Target: histidine kinase, from Bacteria; the sequence may be a single domain of it.

Target sequence: MEDLSLHILDIVENATSAGATLVEIHIEVDSENNLFALRIRDDGRGMDQEMLSRVRDPFVTTRRTRRVGLGLSMLEQAAQEAGGYLRITSQPGRGTEVSAVFKADHIDRRPLGDIGLTMISLIVGSPEVDFVCECDLDGEKTSLDTREIKAEIEGAASITDPAILKLIRDLFTAN

Starting binder: MAYIDENGGLSYIYDDTVYYYPGVTKEVLEDIIKDIIQEYENKENPEAAADLIDNLKELLEELQ

Here is the predicted structure of the unmutated complex.
């Protein structure tokens, strides 16, 4: 339980299992407009309407569709608890986007959690996948794009090298 | 077309993209549907979404 960052891990695992090669994570907190928004977009297989209904139907499941549905349901519940909602958009062959919107000042809104730790966990679990994370926390912006990092190391090191993972995590703990 | 499923979620397809809003309270769902209708009515070619817009308006009437 129950930083929102744990739900990010679940949703991204759905993306990598769907064959994604790029996962984009966008986090926005705008306290002035009472907005907390989380968007996770992938370029995996995507879903049609029938497939999406299967992951939400408790009577028609496979082990994989049940696991996908649980991750979505947990984020859905977190958003509802904070006065918000979940939106899923998907295009077969193109990918999926999961968007959650919360009221930023809601007393039951879960904390975001350790995004730096989350990102290095994702990278270690799927080093061949590229991740983008864009955070805008009331104007304080942090940006990560593993494609840029991989281009800089150019085979001299692995993206999973502990020194590189530390640099990535420290990006998100700066003030 | 647009429908509300057994779990209270809104589902529709437009331009080969599936949109799904899992079950929410009736009040929030009404607001979501109103916003979707307005978005498509404000597009440069709203005629392309005419059937979707009509379907969403019908759903909205059933909720109200």
């Amino acid at each position: 339980m129950e930083d929102l960052s744990l739900h990010i891990l679940d949703i991204v695992e759905n993306a990598t299992s769907a064959g994604a090669t790029l996962v984009e994570i966008h986090i926005e907190v705008d306290s002035e407009n009472n907005l907390f928004a989380l968007r996770i977009r992938d370029d995996g297989r995507g879903m049609d309407q029938e497939m999406l209904s299967r992951v939400r139907d408790p009577f028609v499941t496979t082990r994989r569709t049940r696991r996908v549905g649980l991750g979505l349901s947990m984020l859905e519940q977190a958003a509802q608890e904070a006065g918000g909602y979940l939106r899923i958009t998907s295009q077969p062959g193109r990918g999926t986007e999961v968007s959650a919107v919360f009221k930023a000042d809601h007393i039951d809104r879960r904390p975001l959690g350790d995004i730096g730790l989350t990102m290095i966990s994702l990278i270690v679990g799927s080093p061949e996948v590229d991740f983008v994370c864009e955070c805008d926390l009331d104007g304080e912006k942090t940006s990560l794009d593993t494609r840029e990092i991989k281009a800089e190391i150019e085979g001299a090191a692995s993206i999973t090298d502990p020194a590189i993972l530390k640099l990535i995590r420290d990006l998100f703990t700066a003030n | 077309m647009a429908y509300i499923d057994e779990n209270g979620g809104l589902s529709y397809i437009y331009d080969d993209t599936v949109y799904y809003y899992p079950g929410v309270t009736k009040e929030v769902l009404e607001d979501i549907i109103k916003d979707i209708i307005q978005e498509y009515e404000n597009k440069e070619n709203p005629e392309a979404a005419a059937d979707l817009i009509d379907n969403l308006k019908e759903l909205l009437e059933e909720l109200q």

The structures and binding effects below are plausible, but all are computed and none has been measured.

## Mutant 1: Y12->F + P22->V

The parent, meaning the best design so far, is the starting binder. Its Y12, on strand 2, only grazes the target's Q49. Its P22, at the end of strand 3, sits against the target's E76 and L86.

Given Y12->F + P22->V, the mutant is expected to surpass the parent in binding the target. It becomes the new parent.

F12 still just grazes Q49. V22 keeps E76 and L86, adds R56, and forms a backbone-backbone H-bond with L86. Nearby, the binder's Y21 gains an H-bond to R87 and V24 reaches Y85. A likely reason is that valine suits a pairing strand better than proline does, though the two edits are not separated.

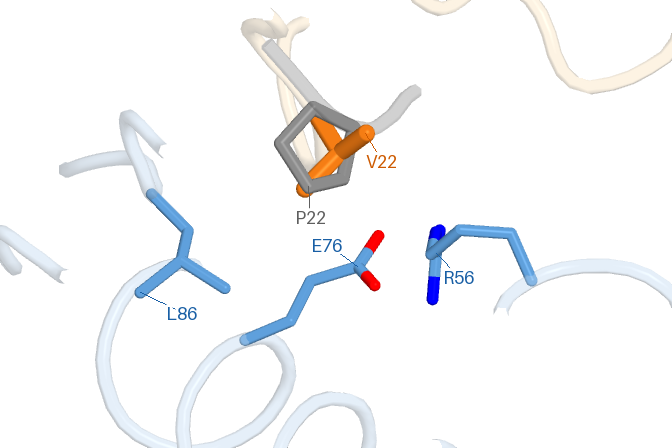
Close-up of P22->V, with the old side chain gray, the new one orange, and the target's R56, E76 and L86 blue. Dashes in these pictures mark polar contacts in a single prediction; the description keeps to bonds found in a majority of the models.

## Mutant 2: I13->M + G23->P + I32->L

In the parent, I13 on strand 2 lies against the target's Q49. G23, in the loop after strand 3, makes a backbone H-bond to E76. I32, on helix 1, rests on Y85.

The I13->M + G23->P + I32->L mutant looks like a far worse binder than the parent, by prediction. The parent stays.

M13 makes only slight contact with Q49, P23 loses the H-bond and skims Q80, G84 and Y85, and L32 has no lasting contact. Y21 and V24 also lose their links to R87 and Y85. Proline's rigidity may disturb the loop, but three edits share the blame.

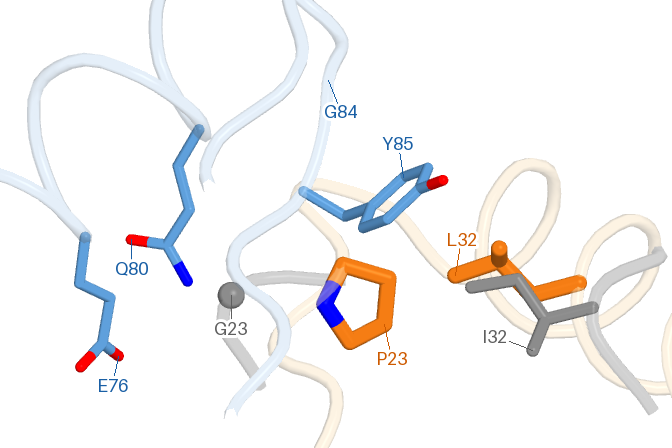
Close-up of G23->P and I32->L, with the target's E76, Q80, G84 and Y85.

## Mutant 3: I13->T

This edit takes I13 alone, again starting from its packing against the target's Q49.

I13->T / the target: no effect predicted. The parent stays.

T13 swaps the greasy contact for an H-bond to the same Q49. Q49 has both a polar end and a carbon chain, so it can plausibly accommodate either kind of partner.

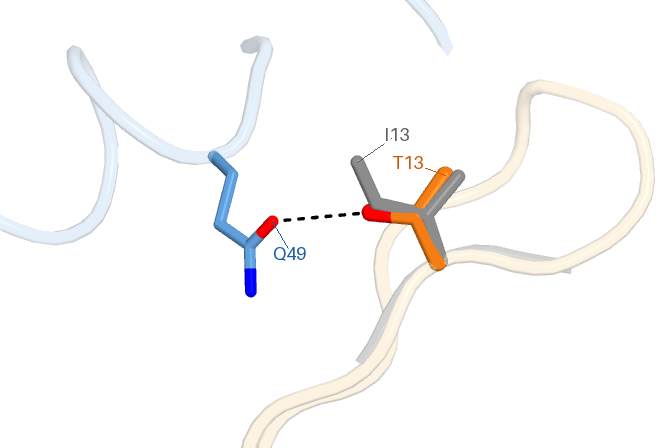
Close-up of I13->T beside the target's Q49.

## Mutant 4: Y3->F + Y19->F + I32->Q

The parent's Y3, on strand 1, brushes the target's Q49. Y19, on strand 3, packs against T89, and I32 packs against Y85.

The entry for Y3->F + Y19->F + I32->Q lists its predicted effect on binding as strongly unfavorable. The parent stays.

The contacts don't explain this. F3 sits more firmly on Q49, F19 keeps T89, Q32 keeps Y85, and the binder's T17 even gains an H-bond to Q91. The edits can't be told apart here.

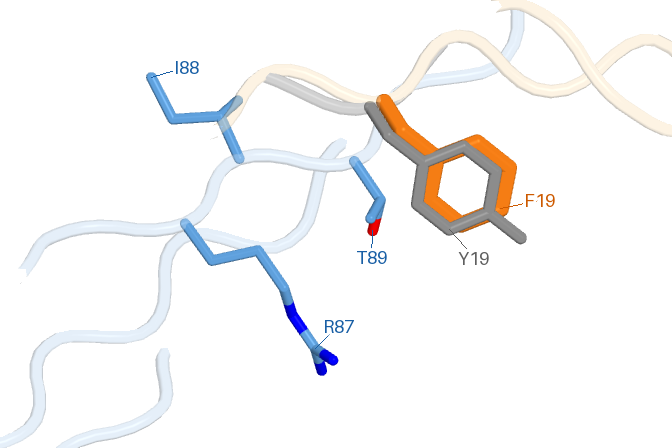
Close-up of Y19->F, with the target's R87, I88 and T89.

## Mutant 5: F12->L + Y21->F + G23->Y

F12 grazes the target's Q49. Y21, on strand 3, packs against Y85 and R87 and H-bonds to R87. G23 holds E76 through its backbone.

Given F12->L + Y21->F + G23->Y, the mutant is expected to fall far short of the parent in binding the target. The parent stays.

The model finds no trustworthy placement for this binder, so no new contacts can be read. F21 lacks the hydroxyl of tyrosine, which may cost the H-bond to R87, but the bulky Y23 could matter as much.

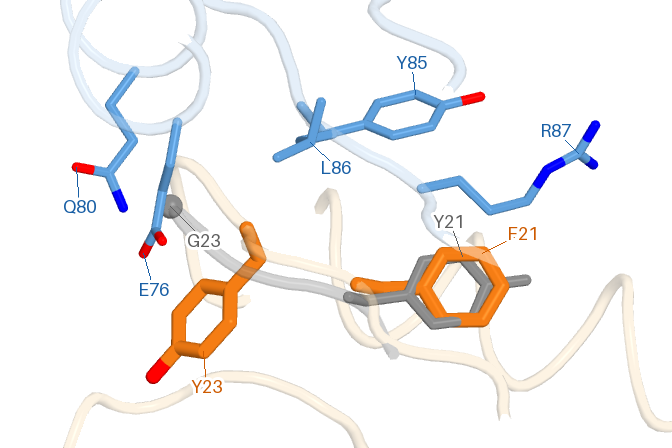
Close-up of Y21->F and G23->Y, with the target's E76, Q80, Y85, L86 and R87.

## Mutant 6: S11->N + V22->T + G23->A

S11, on strand 2, H-bonds to the target's Q49. V22 packs against R56, E76 and L86 and pairs with L86 through the backbone. G23 makes its backbone H-bond to E76.

The S11->N + V22->T + G23->A mutant looks like neither a better nor a worse binder than the parent, by prediction. The parent stays.

N11 lightly touches Q49 and R56. T22 keeps the backbone pairing and H-bonds to E76 but leaves R56. A23 loses its H-bond, while V24 shifts from Y85 to Q80 and G83. Gains and losses may roughly cancel.

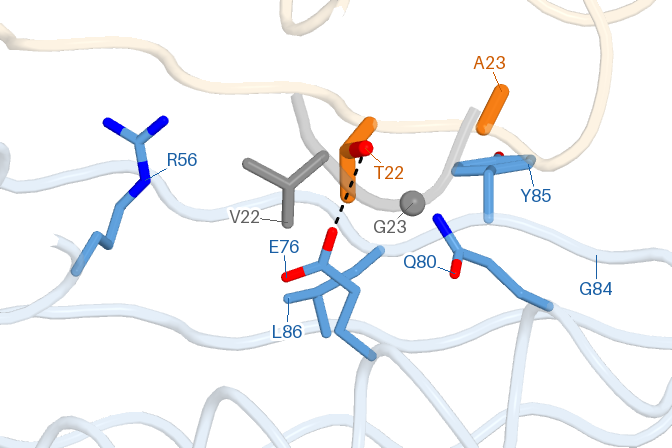
Close-up of V22->T and G23->A, with the target's R56, E76, Q80, G84, Y85 and L86.

## Mutant 7: V18->K + V22->Y

V18, on strand 3, packs against the target's D48 and Q49 and shares a backbone-backbone H-bond with S90. V22 holds R56, E76 and L86.

V18->K + V22->Y / the target: strongly unfavorable, as predicted. The parent stays.

No reliable pose emerges. K18 might have paired with the negative D48, yet no such contact can be read. Two small greasy residues become much larger ones, which may not fit, and either edit could be responsible.

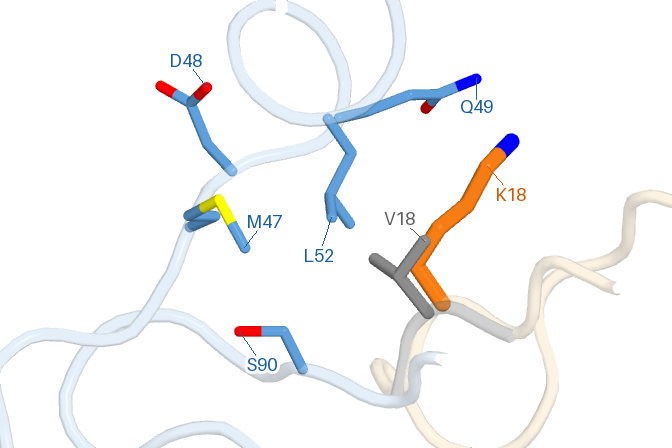
Close-up of V18->K, with the target's M47, D48, Q49, L52 and S90.

## Mutant 8: D16->E + T17->D

D16, in the loop before strand 3, packs against the target's Q91. T17, where the strand begins, lightly touches T89, S90 and Q91.

The entry for D16->E + T17->D lists its predicted effect on binding as strongly unfavorable. The parent stays.

E16 gains an H-bond to Q91, and D17 still brushes S90 and Q91. Farther along, Y20 loses L52 and Y21 loses its H-bond to R87. D17 adds a negative charge beside uncharged residues, a possible cost that this pair of edits can't isolate.

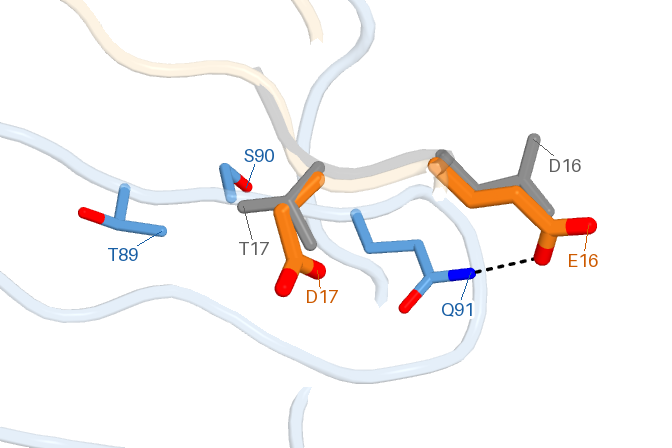
Close-up of D16->E and T17->D, with the target's T89, S90 and Q91.

## Mutant 9: V28->M

V28, on helix 1, packs against the target's Y85.

Given V28->M, the mutant is expected to surpass the parent in binding the target. It becomes the new parent.

M28 keeps Y85 and adds G84. The longer, flexible, greasy side chain probably covers more of this surface.

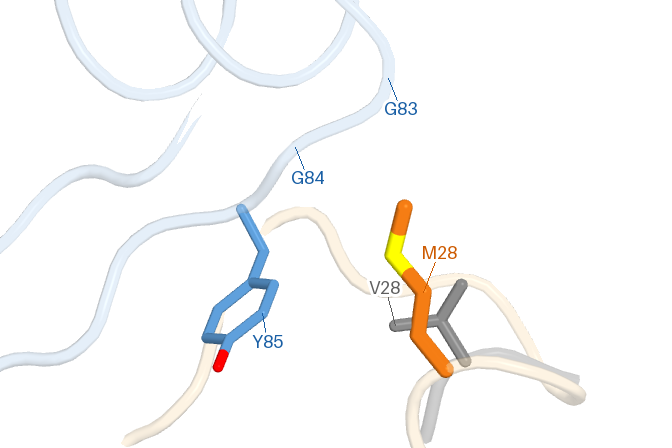
Close-up of V28->M, with the target's G83, G84 and Y85.

## Mutant 10: Y3->S + I13->M + Y21->Q

Y3 brushes the target's Q49, I13 packs against it, and Y21 packs against Y85 and R87.

The Y3->S + I13->M + Y21->Q mutant looks like a far worse binder than the parent, by prediction. The parent stays.

S3 has no steady contact and M13 only a faint one. Q21 H-bonds to R87 but leaves Y85. V18 and Y19 pick up some contacts, while S11 loses its H-bond to Q49, Y20 loses L52 and V22 loses R56. Losing the aromatic ring at 21 may hurt, though it is one edit of three.

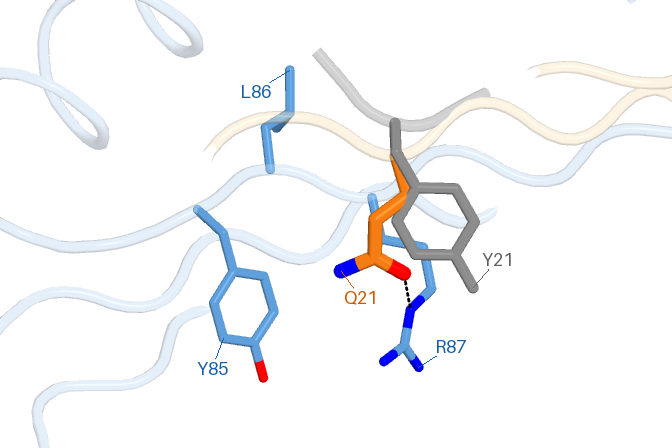
Close-up of Y21->Q, with the target's Y85, L86 and R87.

## Mutant 11: D16->N + T17->Q + V22->N

D16 lightly touches the target's S90, Q91 and P92, and T17 brushes T89, S90 and Q91. V22 packs against R56, E76 and L86, with its backbone paired to L86.

D16->N + T17->Q + V22->N / the target: strongly unfavorable, as predicted. The parent stays.

N16 touches the same residues. Q17 gains an H-bond to T89, and N22 gains one to E76 and keeps the backbone pairing, but loses its packing on R56 and L86. Polar N22 is probably a poorer match for greasy L86; the other two edits may also contribute.

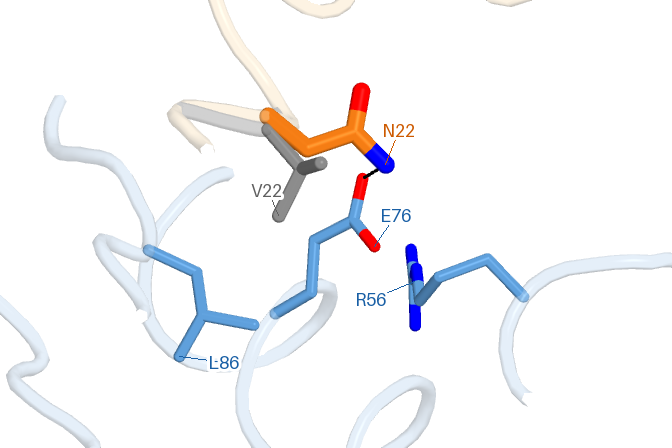
Close-up of V22->N, with the target's R56, E76 and L86.

## Mutant 12: G23->A

G23 makes its backbone H-bond to the target's E76, and here it changes alone.

The entry for G23->A lists its predicted effect on binding as strongly unfavorable. The parent stays.

A23 loses that H-bond and just skims G84 and Y85. Y21 and V24 both let go of Y85, and V22 lets go of R56. New contacts appear too: a salt bridge from the binder's D5 to R56, an H-bond from Y20 to R56, and V24 against Q80. The added methyl group may shift the loop.

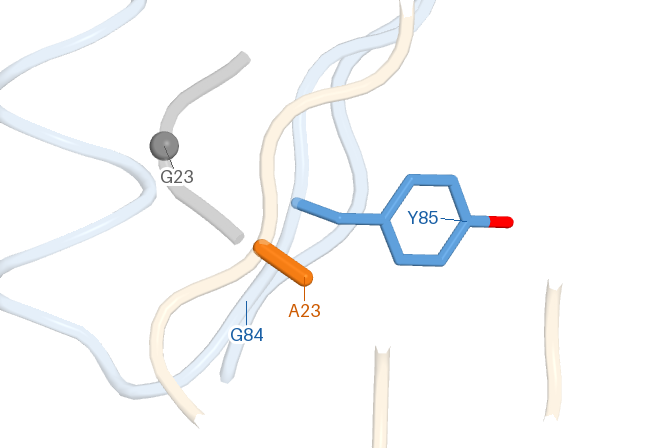
Close-up of G23->A, with the old binder laid onto the new pose and the target's G84 and Y85 shown.

## Mutant 13: D16->G + Y19->H + V24->A

D16 lightly touches the target's S90, Q91 and P92. Y19 packs against T89, and V24, in the loop before helix 1, packs against Y85.

Given D16->G + Y19->H + V24->A, the mutant is expected to surpass the parent in binding the target. It becomes the new parent.

All three new residues keep their old neighbors. T17 gains an H-bond to Q91, while M28 gives up Y85. Glycine's flexibility may help the loop settle, but nothing here separates the three edits.

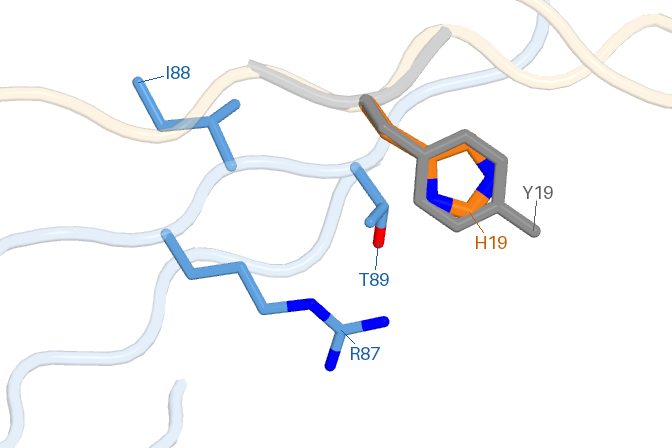
Close-up of Y19->H, with the target's R87, I88 and T89.

## Mutant 14: G16->I

G16 now lightly touches the target's S90, Q91 and P92.

The G16->I mutant looks like a far worse binder than the parent, by prediction. The parent stays.

No dependable pose comes out, so the contacts can't explain the drop. Isoleucine is bulky and stiffens the backbone where glycine leaves it free, a likely problem in this loop.

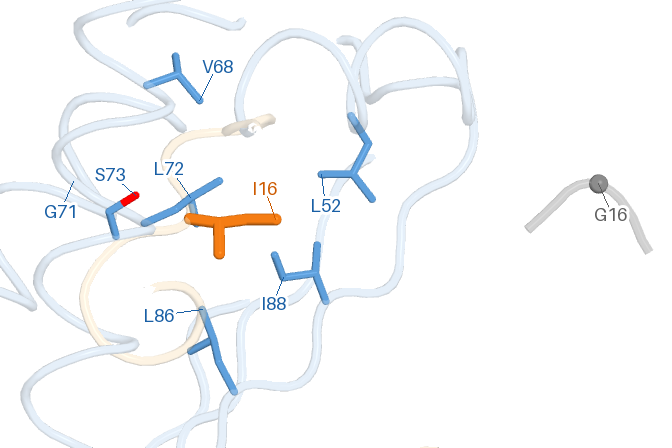
Close-up of G16->I, with the mutant laid onto the parent's pose and the target's L52, V68, G71, L72, S73, L86 and I88 shown.

## Mutant 15: G23->A + L29->Q

In this parent G23 lightly touches the target's E76, Q80, G84 and Y85. L29, on helix 1, has no steady target contact.

G23->A + L29->Q / the target: unfavorable, as predicted. The parent stays.

A23 gains a backbone H-bond to Q80, and Q29 still touches nothing on the target. Y20 gains an H-bond to R56 but loses L52, S11 loses its H-bond to Q49, and Y21 loses Y85. A24 now meets Q80 and G83. The lost contacts may outweigh the new ones.

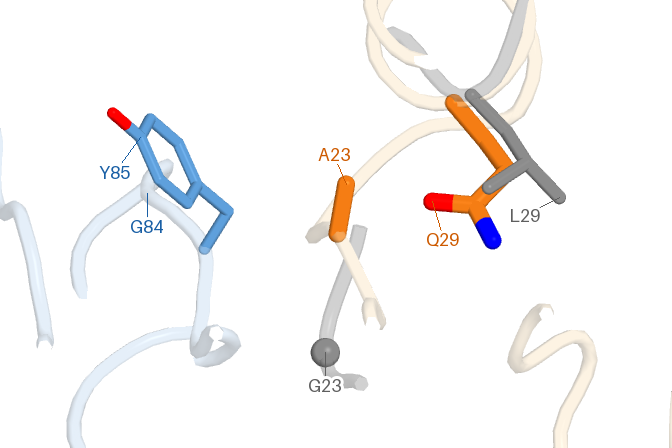
Close-up of G23->A and L29->Q, with the old binder laid onto the new pose and the target's G84 and Y85 shown.

## Mutant 16: G23->A

The same G23 edit is made without the change at L29, from the same light contacts with the target's E76, Q80, G84 and Y85.

The entry for G23->A lists its predicted effect on binding as null. The parent stays.

A23 again makes a backbone H-bond to Q80, which Mutant 12 lacked; that may be why alanine is tolerated here. D5 and Y20 gain R56, and A24 gains Q80, while Y20 loses L52 and both Y21 and A24 lose Y85. Set beside Mutant 15, this points to L29->Q as the harmful part of that pair.

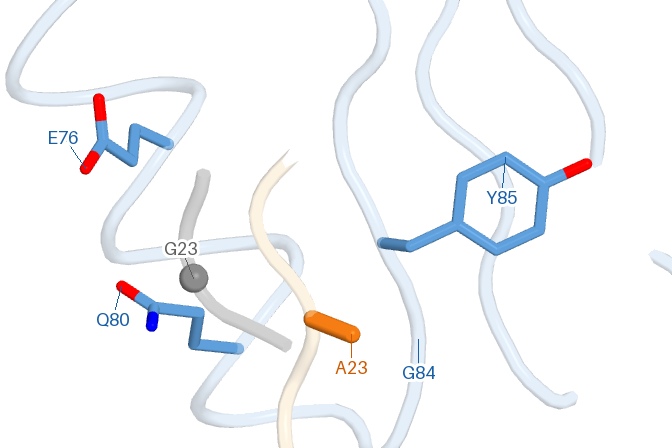
Close-up of G23->A, with the target's E76, Q80, G84 and Y85.

## Mutant 17: T25->N

T25, in the loop before helix 1, has no steady contact with the target.

Given T25->N, the mutant is expected to equal the parent in binding the target. The parent stays.

N25 has no steady contact either. One small polar residue replaces another away from the interface, which fits the lack of effect.

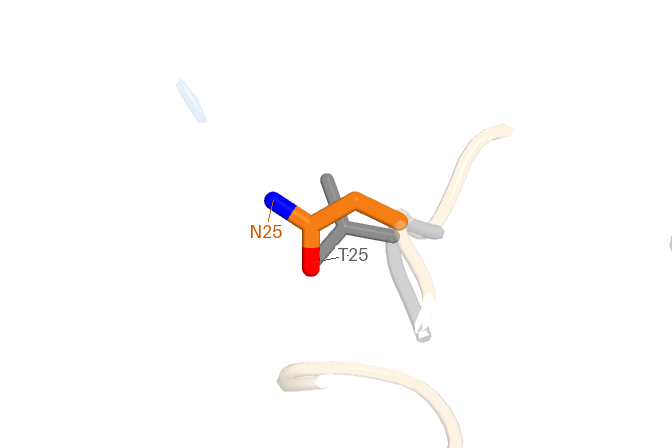
Close-up of T25->N, where no target residue is close enough to be drawn.

## Final design

The overall best is Mutant 13, predicted to bind far better than the starting binder. It carries Y12->F, P22->V, V28->M, D16->G, Y19->H and V24->A.

Final binder: MAYIDENGGLSFIYDGTVHYYVGATKEMLEDIIKDIIQEYENKENPEAAADLIDNLKELLEELQ

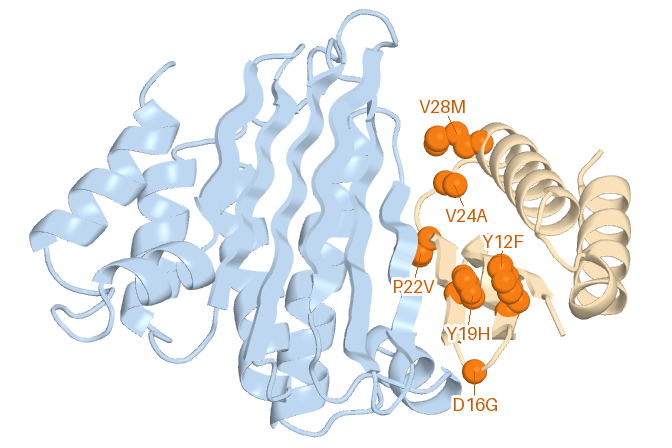
The whole final complex, with the target pale blue, the binder pale orange, and the side chains that differ from the start shown as orange spheres.

## What this target wants from a binder

The predictions favor a binder whose strand 3 pairs with the target's strand from Y85 to Q91. V18, Y20 and V22 bond backbone to backbone with the target's S90, I88 and L86. Position 22 seems to want a modest, strand-friendly side chain: valine arrived with a gain and threonine came within a neutral trio, while tyrosine and asparagine appear only in failing combinations. Keep V18, since its one replacement, lysine, failed alongside another edit. Y20 was never changed, and it covers L52, R56 and I88.

At 21, tyrosine offers both a ring for Y85 and an H-bond to R87; phenylalanine and glutamine appear only in losing groups. At 19, histidine came in with a gain and phenylalanine with a loss, neither tested alone.

Around Q49, S11 supplies an H-bond, and position 13 accepts isoleucine or threonine. Methionine there appears only in losing groups.

On helix 1, the predictions favor methionine at 28, the clearest single gain, reaching G83 and G84 in the final design. Keep I32 against Y85, as leucine and glutamine both came with losses. Keep L29 greasy even though it doesn't touch the target.

In the loops, avoid bulk at 16, where glycine works and isoleucine alone does great predicted harm. Treat 23 with care: alanine is costly in one background and neutral in another, and proline and tyrosine appear only in failing groups. More H-bonds alone are no guide, because several mutants gain them and are still predicted to bind far worse.